Biochemist: The target is an Hpt domain-containing protein from Roseobacteraceae.

Target sequence: MINWDRVTELREEIGPEDFAEVVEIFLEEVEQVTSRLETAPSMASLGADLHFLKGGALNLGFNAFSTLCQAGETSCAEGTPESVDIARILQAYAESKAEFQAQLNA

Starting minibinder: GDEEYKQMLKQAVKEKKKYKKLDREGARKKEVRAFAKEYHAVFDAMLRKLRKEKAEATDPKLIAKLQLQIDLLEVMERYLDRLAAKLLA

Predicted complex (target, then binder):
Amino acid sequence: MINWDRVTELREEIGPEDFAEVVEIFLEEVEQVTSRLETAPSMASLGADLHFLKGGALNLGFNAFSTLCQAGETSCAEGTPESVDIARILQAYAESKAEFQAQLNA
Amino acid sequence: GDEEYKQMLKQAVKEKKKYKKLDREGARKKEVRAFAKEYHAVFDAMLRKLRKEKAEATDPKLIAKLQLQIDLLEVMERYLDRLAAKLLA
Repeated sequence: MINWDRVTELREEIGPEDFAEVVEIFLEEVEQVTSRLETAPSMASLGADLHFLKGGALNLGFNAFSTLCQAGETSCAEGTPESVDIARILQAYAESKAEFQAQLNA
Repeated sequence: GDEEYKQMLKQAVKEKKKYKKLDREGARKKEVRAFAKEYHAVFDAMLRKLRKEKAEATDPKLIAKLQLQIDLLEVMERYLDRLAAKLLA
């Protein structure tokens, strides 16, 4: 689920001429973290990782993904990082990215 | 305000393009360090201002907006740090 009003707001903030560059930056930095969570997650840093992903997700309007990141961050803050469904979070990111790119290219 | 924030976003795109050009041209490490020092000074000053404004705000909508701006600038600075680290390695 993508908040397209937020996507429009971000594009207006940046300007249409630079929007693609900013999106590229966001996806690259988010994917540095999602790739690490996929291959070598650390329970010690998981809360901080999910906090970072939530901020990036909210800026791009990835609302479904951000909701899962927030829930995971809350679990880490409550001392239960092992209960975080990392696989579900990564799936939500992949689905959100696919929807986002498909609509931008339509 | 909002205009300073929008100018910072445009600056981040300019800095990305500048680092890509420096990488292609084989920039010296001294030049890369100078660029990193420059954007750190600008980004850290803006982040400090936004965080102060957020700490003083009481309107939840303003707090959320400021948090979005803080998060975005942190992503931009993190990206530029990663580019600089690659060139300084």

Nothing here is measured in a lab; structures and outcomes alike are computed predictions.

The first candidate combines K10E in binder helix 1 with L72G in helix 3. K10 forms a salt bridge with target E17, and L72 rests against target F26 and N59. What happens?

Structural biologist: The pair is predicted to stabilize the complex, and this candidate becomes the current lead. E10 touches target I14 but sits near the like-charged D18. G72 hardly reaches the target, while binder Y5 gains a hydrogen bond to target N59. Removing the leucine may let the helices settle differently, though neither edit can be credited alone.

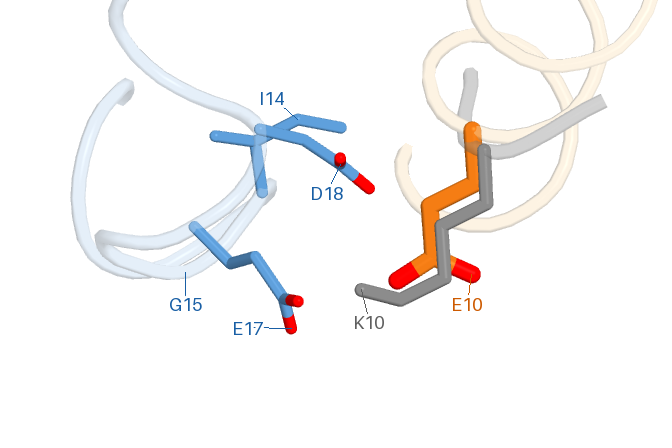
K10E with target I14, G15, E17 and D18, showing the old side chain in gray, the new one in orange and the target's residues in blue. Throughout, dashed lines are the polar contacts of just the one model drawn; the text follows the consensus of the predictions, so the two can differ.

Biochemist: Y79, in helix 3, lies against target I25 and E29. How does Y79H fare?

Structural biologist: It is predicted to be neutral, so tyrosine stays. Histidine keeps both contacts, touches target E28 and hydrogen-bonds to E29. One polar ring seems able to replace another here.

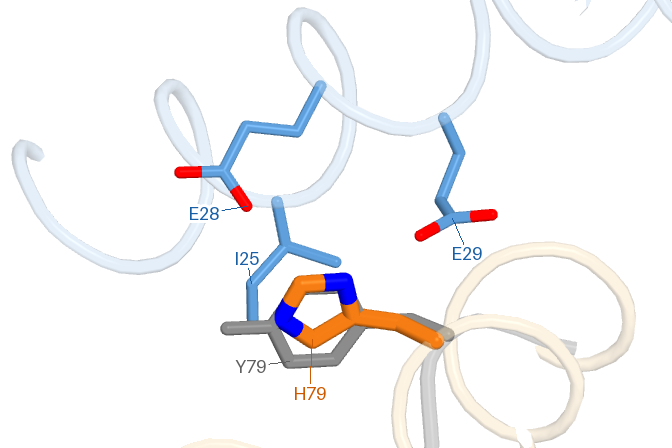
Y79H with target I25, E28 and E29.

Biochemist: What about Y5L with D71S? In helix 1, Y5 touches target E13 and hydrogen-bonds to N59. In helix 3, D71 sits against target G55.

Structural biologist: That candidate underperforms badly in silico and is dropped. S71 still meets target G55, but L5 only grazes E13 and has no hydroxyl to offer N59. Losing the tyrosine's reach may be the cost, although the serine could also contribute.

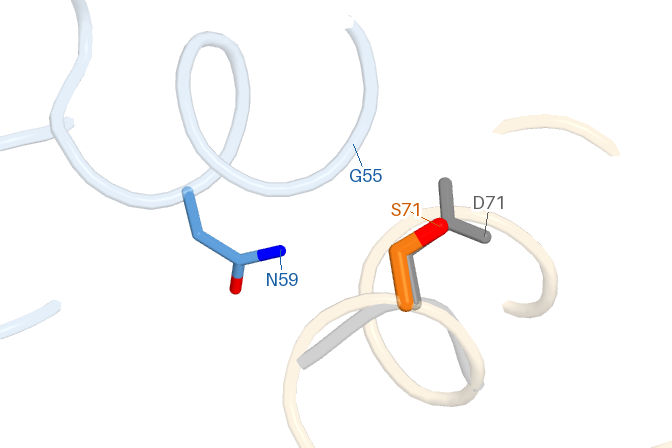
D71S with target G55 and N59.

Biochemist: R82, in helix 3, forms salt bridges with target E28 and E29 and touches Q32. What does R82H do?

Structural biologist: It is predicted to destabilize the complex, so arginine remains. Histidine touches target Q32 and hydrogen-bonds to E29, but the salt bridges disappear. A shorter, mostly uncharged side chain probably suits this acidic patch less well.

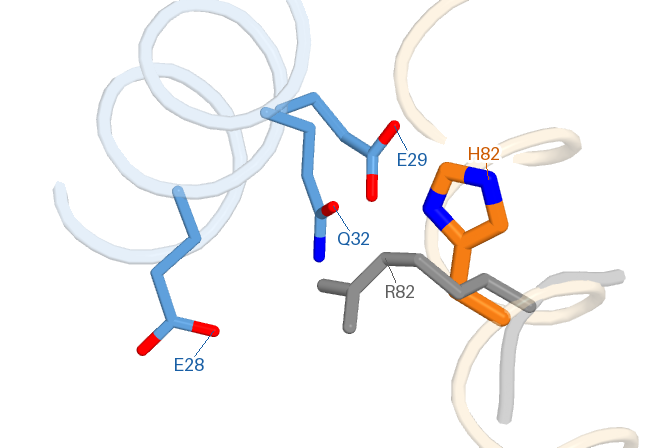
R82H with target E28, E29 and Q32.

Biochemist: One turn back, R78 leans on target F52, close to the positive charge of target R36. And R78Y?

Structural biologist: The prediction is essentially unchanged, and the current lead stands. Tyrosine keeps the contact with target F52, which suggests that either a ring or arginine's long stem can cover it. Removing the like-charge pairing brings no evident gain.

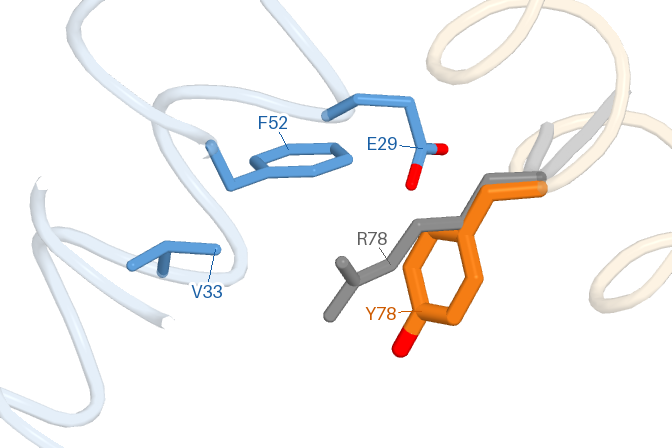
R78Y with target E29, V33 and F52.

Biochemist: Now Y79V comes with R82K. Y79 contacts target I25 and E29, while R82 pairs with target E28 and E29 and touches Q32. What is the result?

Structural biologist: Together they are predicted to be strongly deleterious, and neither is kept. V79 retains the tyrosine's partners. K82 pairs with target E29 and hydrogen-bonds to Q32, but loses E28. Elsewhere, binder L9 gains a contact with target L10, and binder K20 a salt bridge with target E21. Less bulk at 79 and loss of arginine's broad charged group could both matter, and their effects can't be separated.

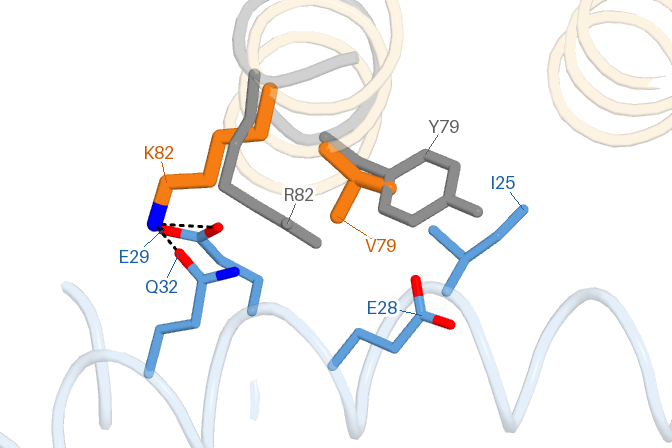
Y79V and R82K with target I25, E28, E29 and Q32.

Biochemist: M76, in helix 3, touches target I25 and F26 in the current lead. How does M76L compare?

Structural biologist: It outperforms the current lead in silico and is carried forward. Leucine rests against target F26 alone, so added contacts don't explain the gain. Perhaps a branched side chain, less flexible than methionine, fits this hydrophobic spot at a lower cost in mobility.

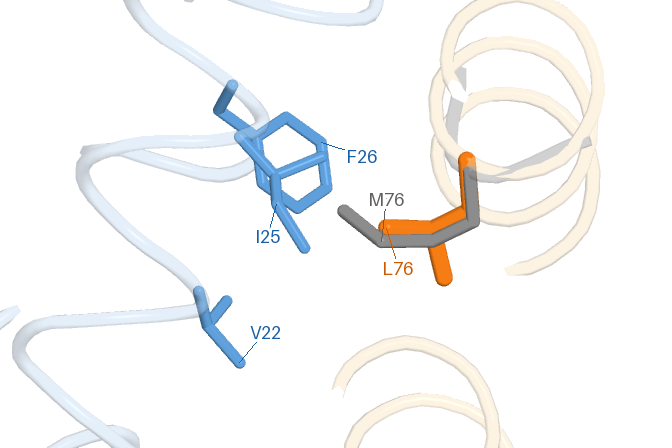
M76L with target V22, I25 and F26.

Biochemist: L83, further along helix 3, has no consistent contact with the target. What comes of L83K?

Structural biologist: It performs about the same in silico and isn't adopted. Lysine forms a salt bridge with target E28, and binder K16 and L76 pick up contacts with target I25. Binder R82 already pairs with that glutamate, so another positive charge may add little.

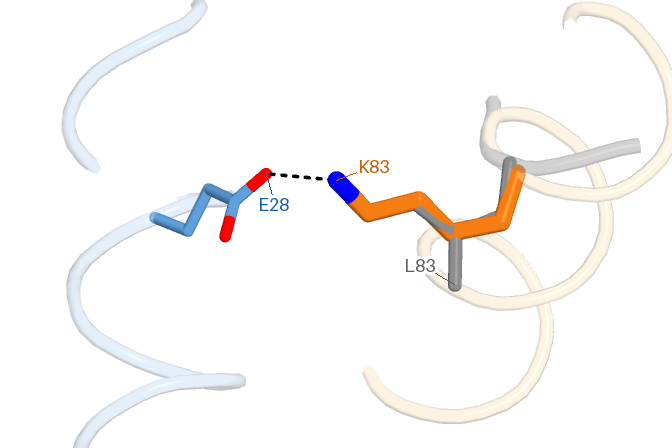
L83K with target E28.

Biochemist: In helix 1, V13 touches target E21. What is the effect of V13I?

Structural biologist: The edit is predicted to be neutral, leaving valine in place. Isoleucine reaches target D18 and V22 as well as E21, while binder L68 loses its contact with target L58. There appears to be room for an extra carbon, but no net reward.

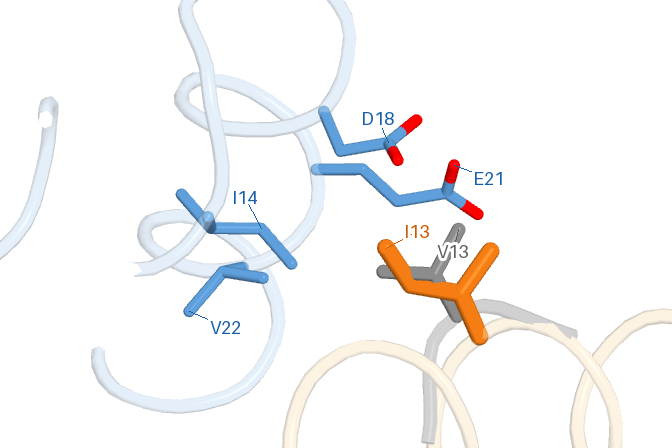
V13I with target I14, D18, E21 and V22.

Biochemist: K6, also in helix 1, lies against target E13. How about K6R?

Structural biologist: No real change is predicted, so lysine stays. Arginine touches the same target glutamate without forming a salt bridge. Either long side chain can apparently supply this contact.

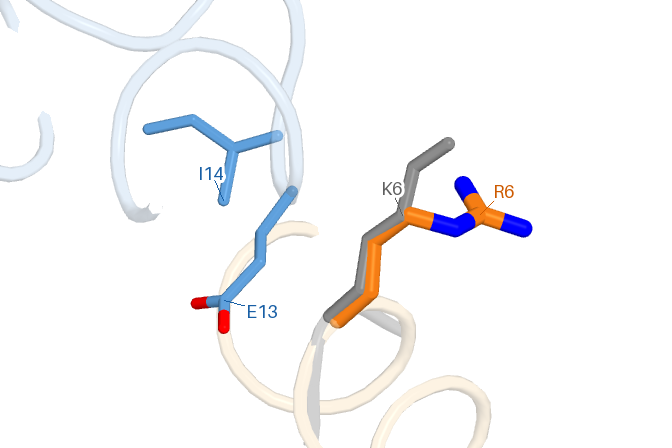
K6R with target E13 and I14.

Biochemist: A12, in helix 1, only brushes target I25. What happens with A12F?

Structural biologist: It is predicted to destabilize the complex severely and is discarded. The ring does meet target I25, but binder K6 loses target E13, and binder L9 trades target V22 for E13. The bulky ring may disturb how helix 1 sits.

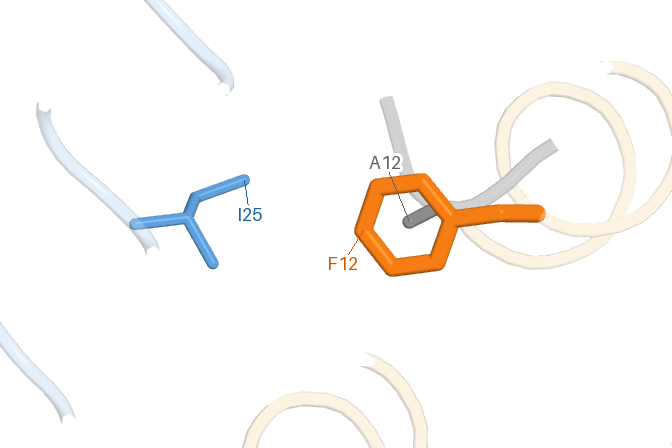
A12F with target I25.

Biochemist: Next come E10Q and K16F, both in helix 1. E10 sits near the like-charged target D18, and K16 forms salt bridges with target E21 and E24. How do they do?

Structural biologist: The candidate is about level with the current lead in silico, so neither edit is retained. Q10 has no lasting target contact, and F16 lies against target I25. Binder K17 gains a salt bridge with target D18, while binder Y5 gives up its hydrogen bond to target N59. Gains and losses may cancel, but the K16 salt bridges look replaceable.

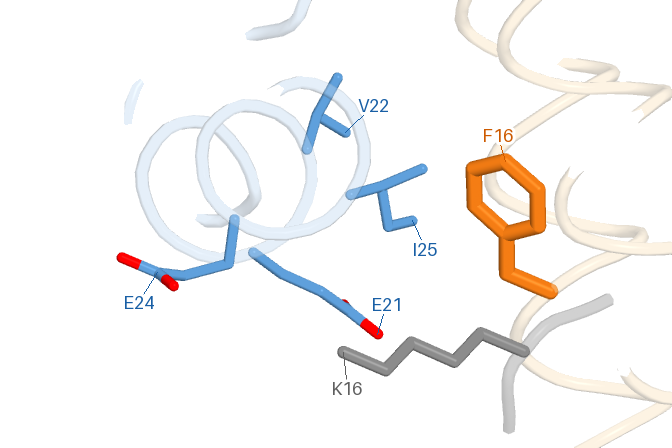
K16F with target E21, V22, E24 and I25.

Biochemist: Back to A12 and its glancing contact with target I25. What does A12I do?

Structural biologist: This one is predicted to be neutral, and alanine remains. Isoleucine contacts target I25, as phenylalanine does, while binder L9 loses target V22 and binder V13 loses target E21. The position seems to tolerate a medium aliphatic side chain much better than a large ring.

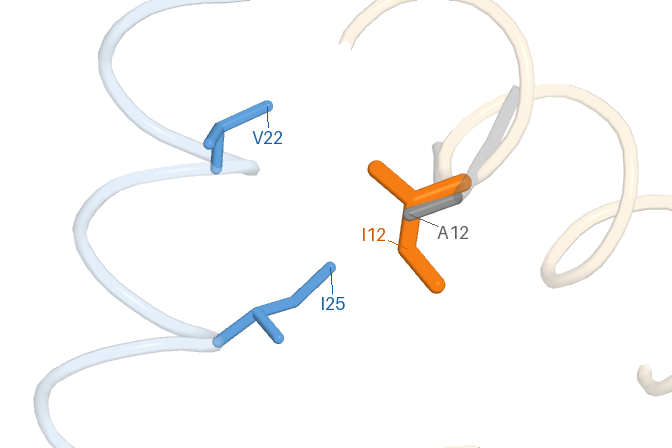
A12I with target V22 and I25.

Biochemist: And V13K, at the binder valine that touches target E21?

Structural biologist: It underperforms by a wide margin in silico, so valine stays. The binder shifts on the target, with the lysine only skimming target E12, E13, I14 and G15. Binder Y5, K6 and L9 lose their contacts with target N59, E13 and V22, respectively. Since isoleucine is tolerated, this site probably prefers a compact nonpolar side chain despite the acidic surroundings.

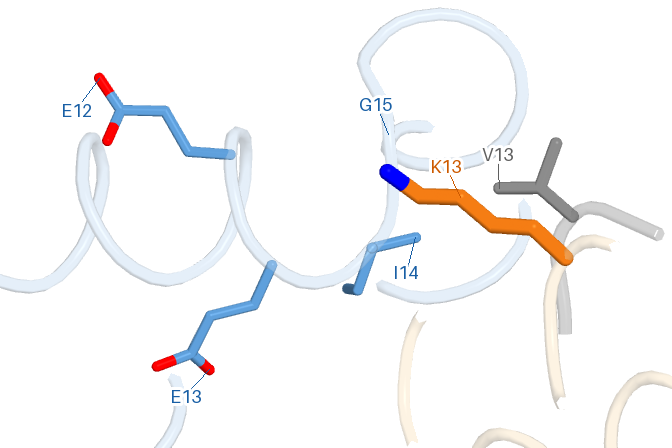
V13K with target E12, E13, I14 and G15, the old binder superimposed on the new pose.

Biochemist: K16 still pairs with target E21 and E24 in the current lead. What about K16I alone?

Structural biologist: It is predicted to be beneficial and joins the current lead. Isoleucine exchanges those salt bridges for contact with target I25. Binder K17 pairs with target D18, and binder Y5 and L9 touch target E13, though the hydrogen bond from Y5 to target N59 goes. Covering a hydrophobic residue may be worth more than salt bridges that compete with water. Phenylalanine makes similar contacts without a gain, so shape may matter too, although the accompanying E10Q clouds that comparison.

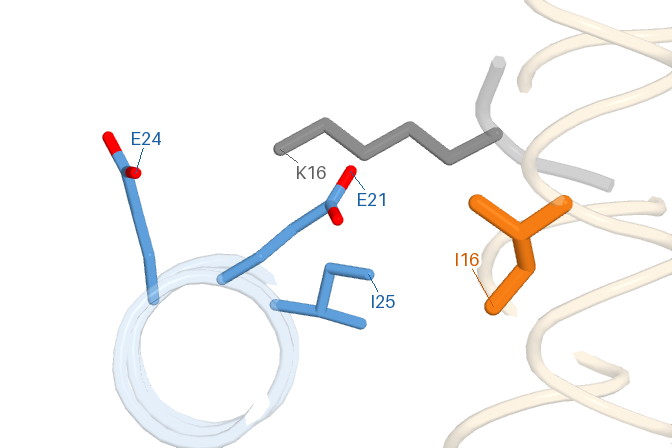
K16I with target E21, E24 and I25.

Biochemist: Its neighbor E15 makes no consistent target contact. How does E15L turn out?

Structural biologist: The prediction hardly moves, and glutamate stays. Leucine doesn't engage the target either, which probably explains the indifference.

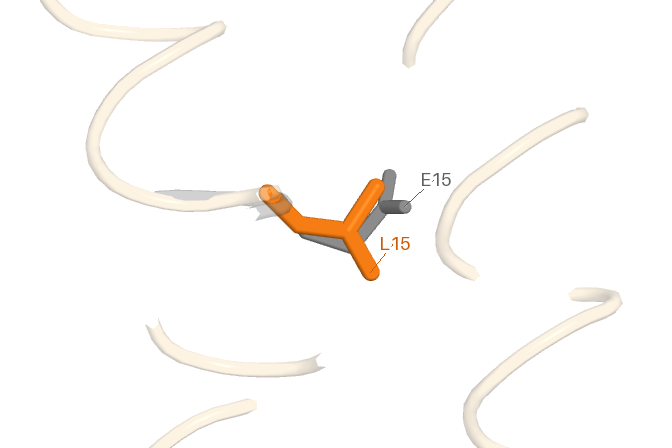
E15L, with no target residue near enough to be drawn.

Biochemist: Q69, in helix 3, also lacks a regular partner on the target. What does Q69R bring?

Structural biologist: It is predicted to be neutral and isn't carried forward. Arginine just grazes target E13. Binder L9 gains a contact with target I14, while binder K65 loses its salt bridge with target E9. The added charge seems to find no firm partner.

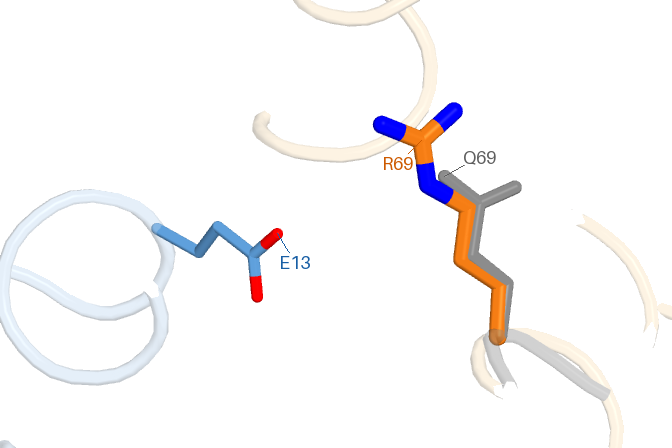
Q69R with target E13.

Biochemist: What about D71R with V75L, in helix 3? D71 touches target G55, and V75 nestles against target F26, E29 and F52.

Structural biologist: The pair is predicted to destabilize the complex greatly, so the current lead holds. R71 forms a salt bridge with target E29 and touches F52, G55 and N59, while L75 keeps only target F26. The binder shifts, with Y5 and K6 losing target E13. Extra bulk here may push it out of place, though either edit could be responsible.

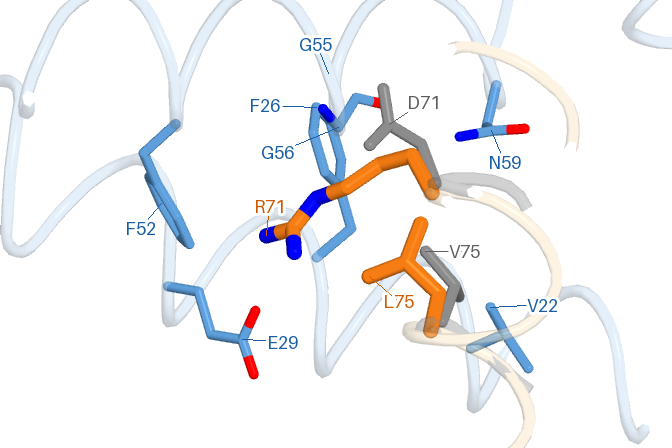
D71R and V75L with target V22, F26, E29, F52, G55, G56 and N59, the old binder superimposed on the new pose.

Biochemist: Which design comes out best overall?

Structural biologist: The one carrying K10E, K16I, L72G and M76L. It far outperforms the starting design in silico, and its interface is predicted with confidence.

Its sequence is: GDEEYKQMLEQAVKEIKKYKKLDREGARKKEVRAFAKEYHAVFDAMLRKLRKEKAEATDPKLIAKLQLQIDGLEVLERYLDRLAAKLLA

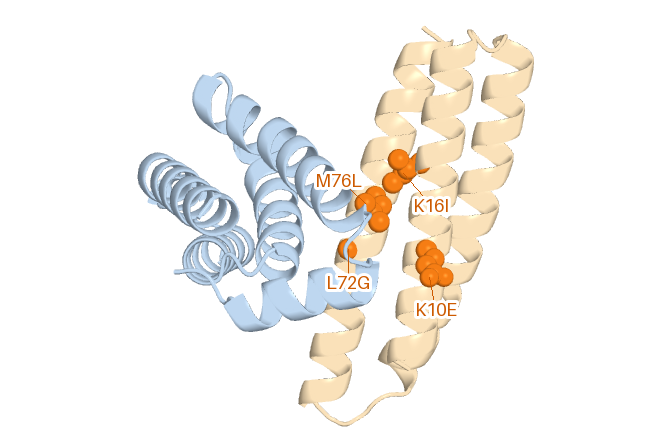
The whole final complex, with the target in pale blue, the binder in pale orange and the side chains that differ from the start as orange spheres.

Biochemist: So what does this target want from a binder?

Structural biologist: The predictions favor modestly sized nonpolar side chains over its hydrophobic patch: binder I16 on target I25, L76 on target F26, and V75 against target F26 and F52. Binder L68 contacts target R6, L58 and N59, though no edit tests it. Valine or isoleucine suits binder position 13, and a tyrosine or histidine ring suits 79. Glycine at 72 is supported only in combination with K10E.

Around that patch, positive binder residues meet the target's acids. The best evidence is for R82, which pairs with target E28 and E29. Binder K17, K20 and K65 also pair with target D18, E21 and E9, respectively, and binder R78 with target E29, while binder Y5, K6 and L9 gather on target E13.

The predictions argue against phenylalanine at binder position 12, lysine at 13 and histidine at 82, and against the pairs Y5L with D71S, Y79V with R82K, and D71R with V75L. A new salt bridge or contact is not enough by itself, and the predictions appear to favor side chains that fit the available space and keep both helices seated.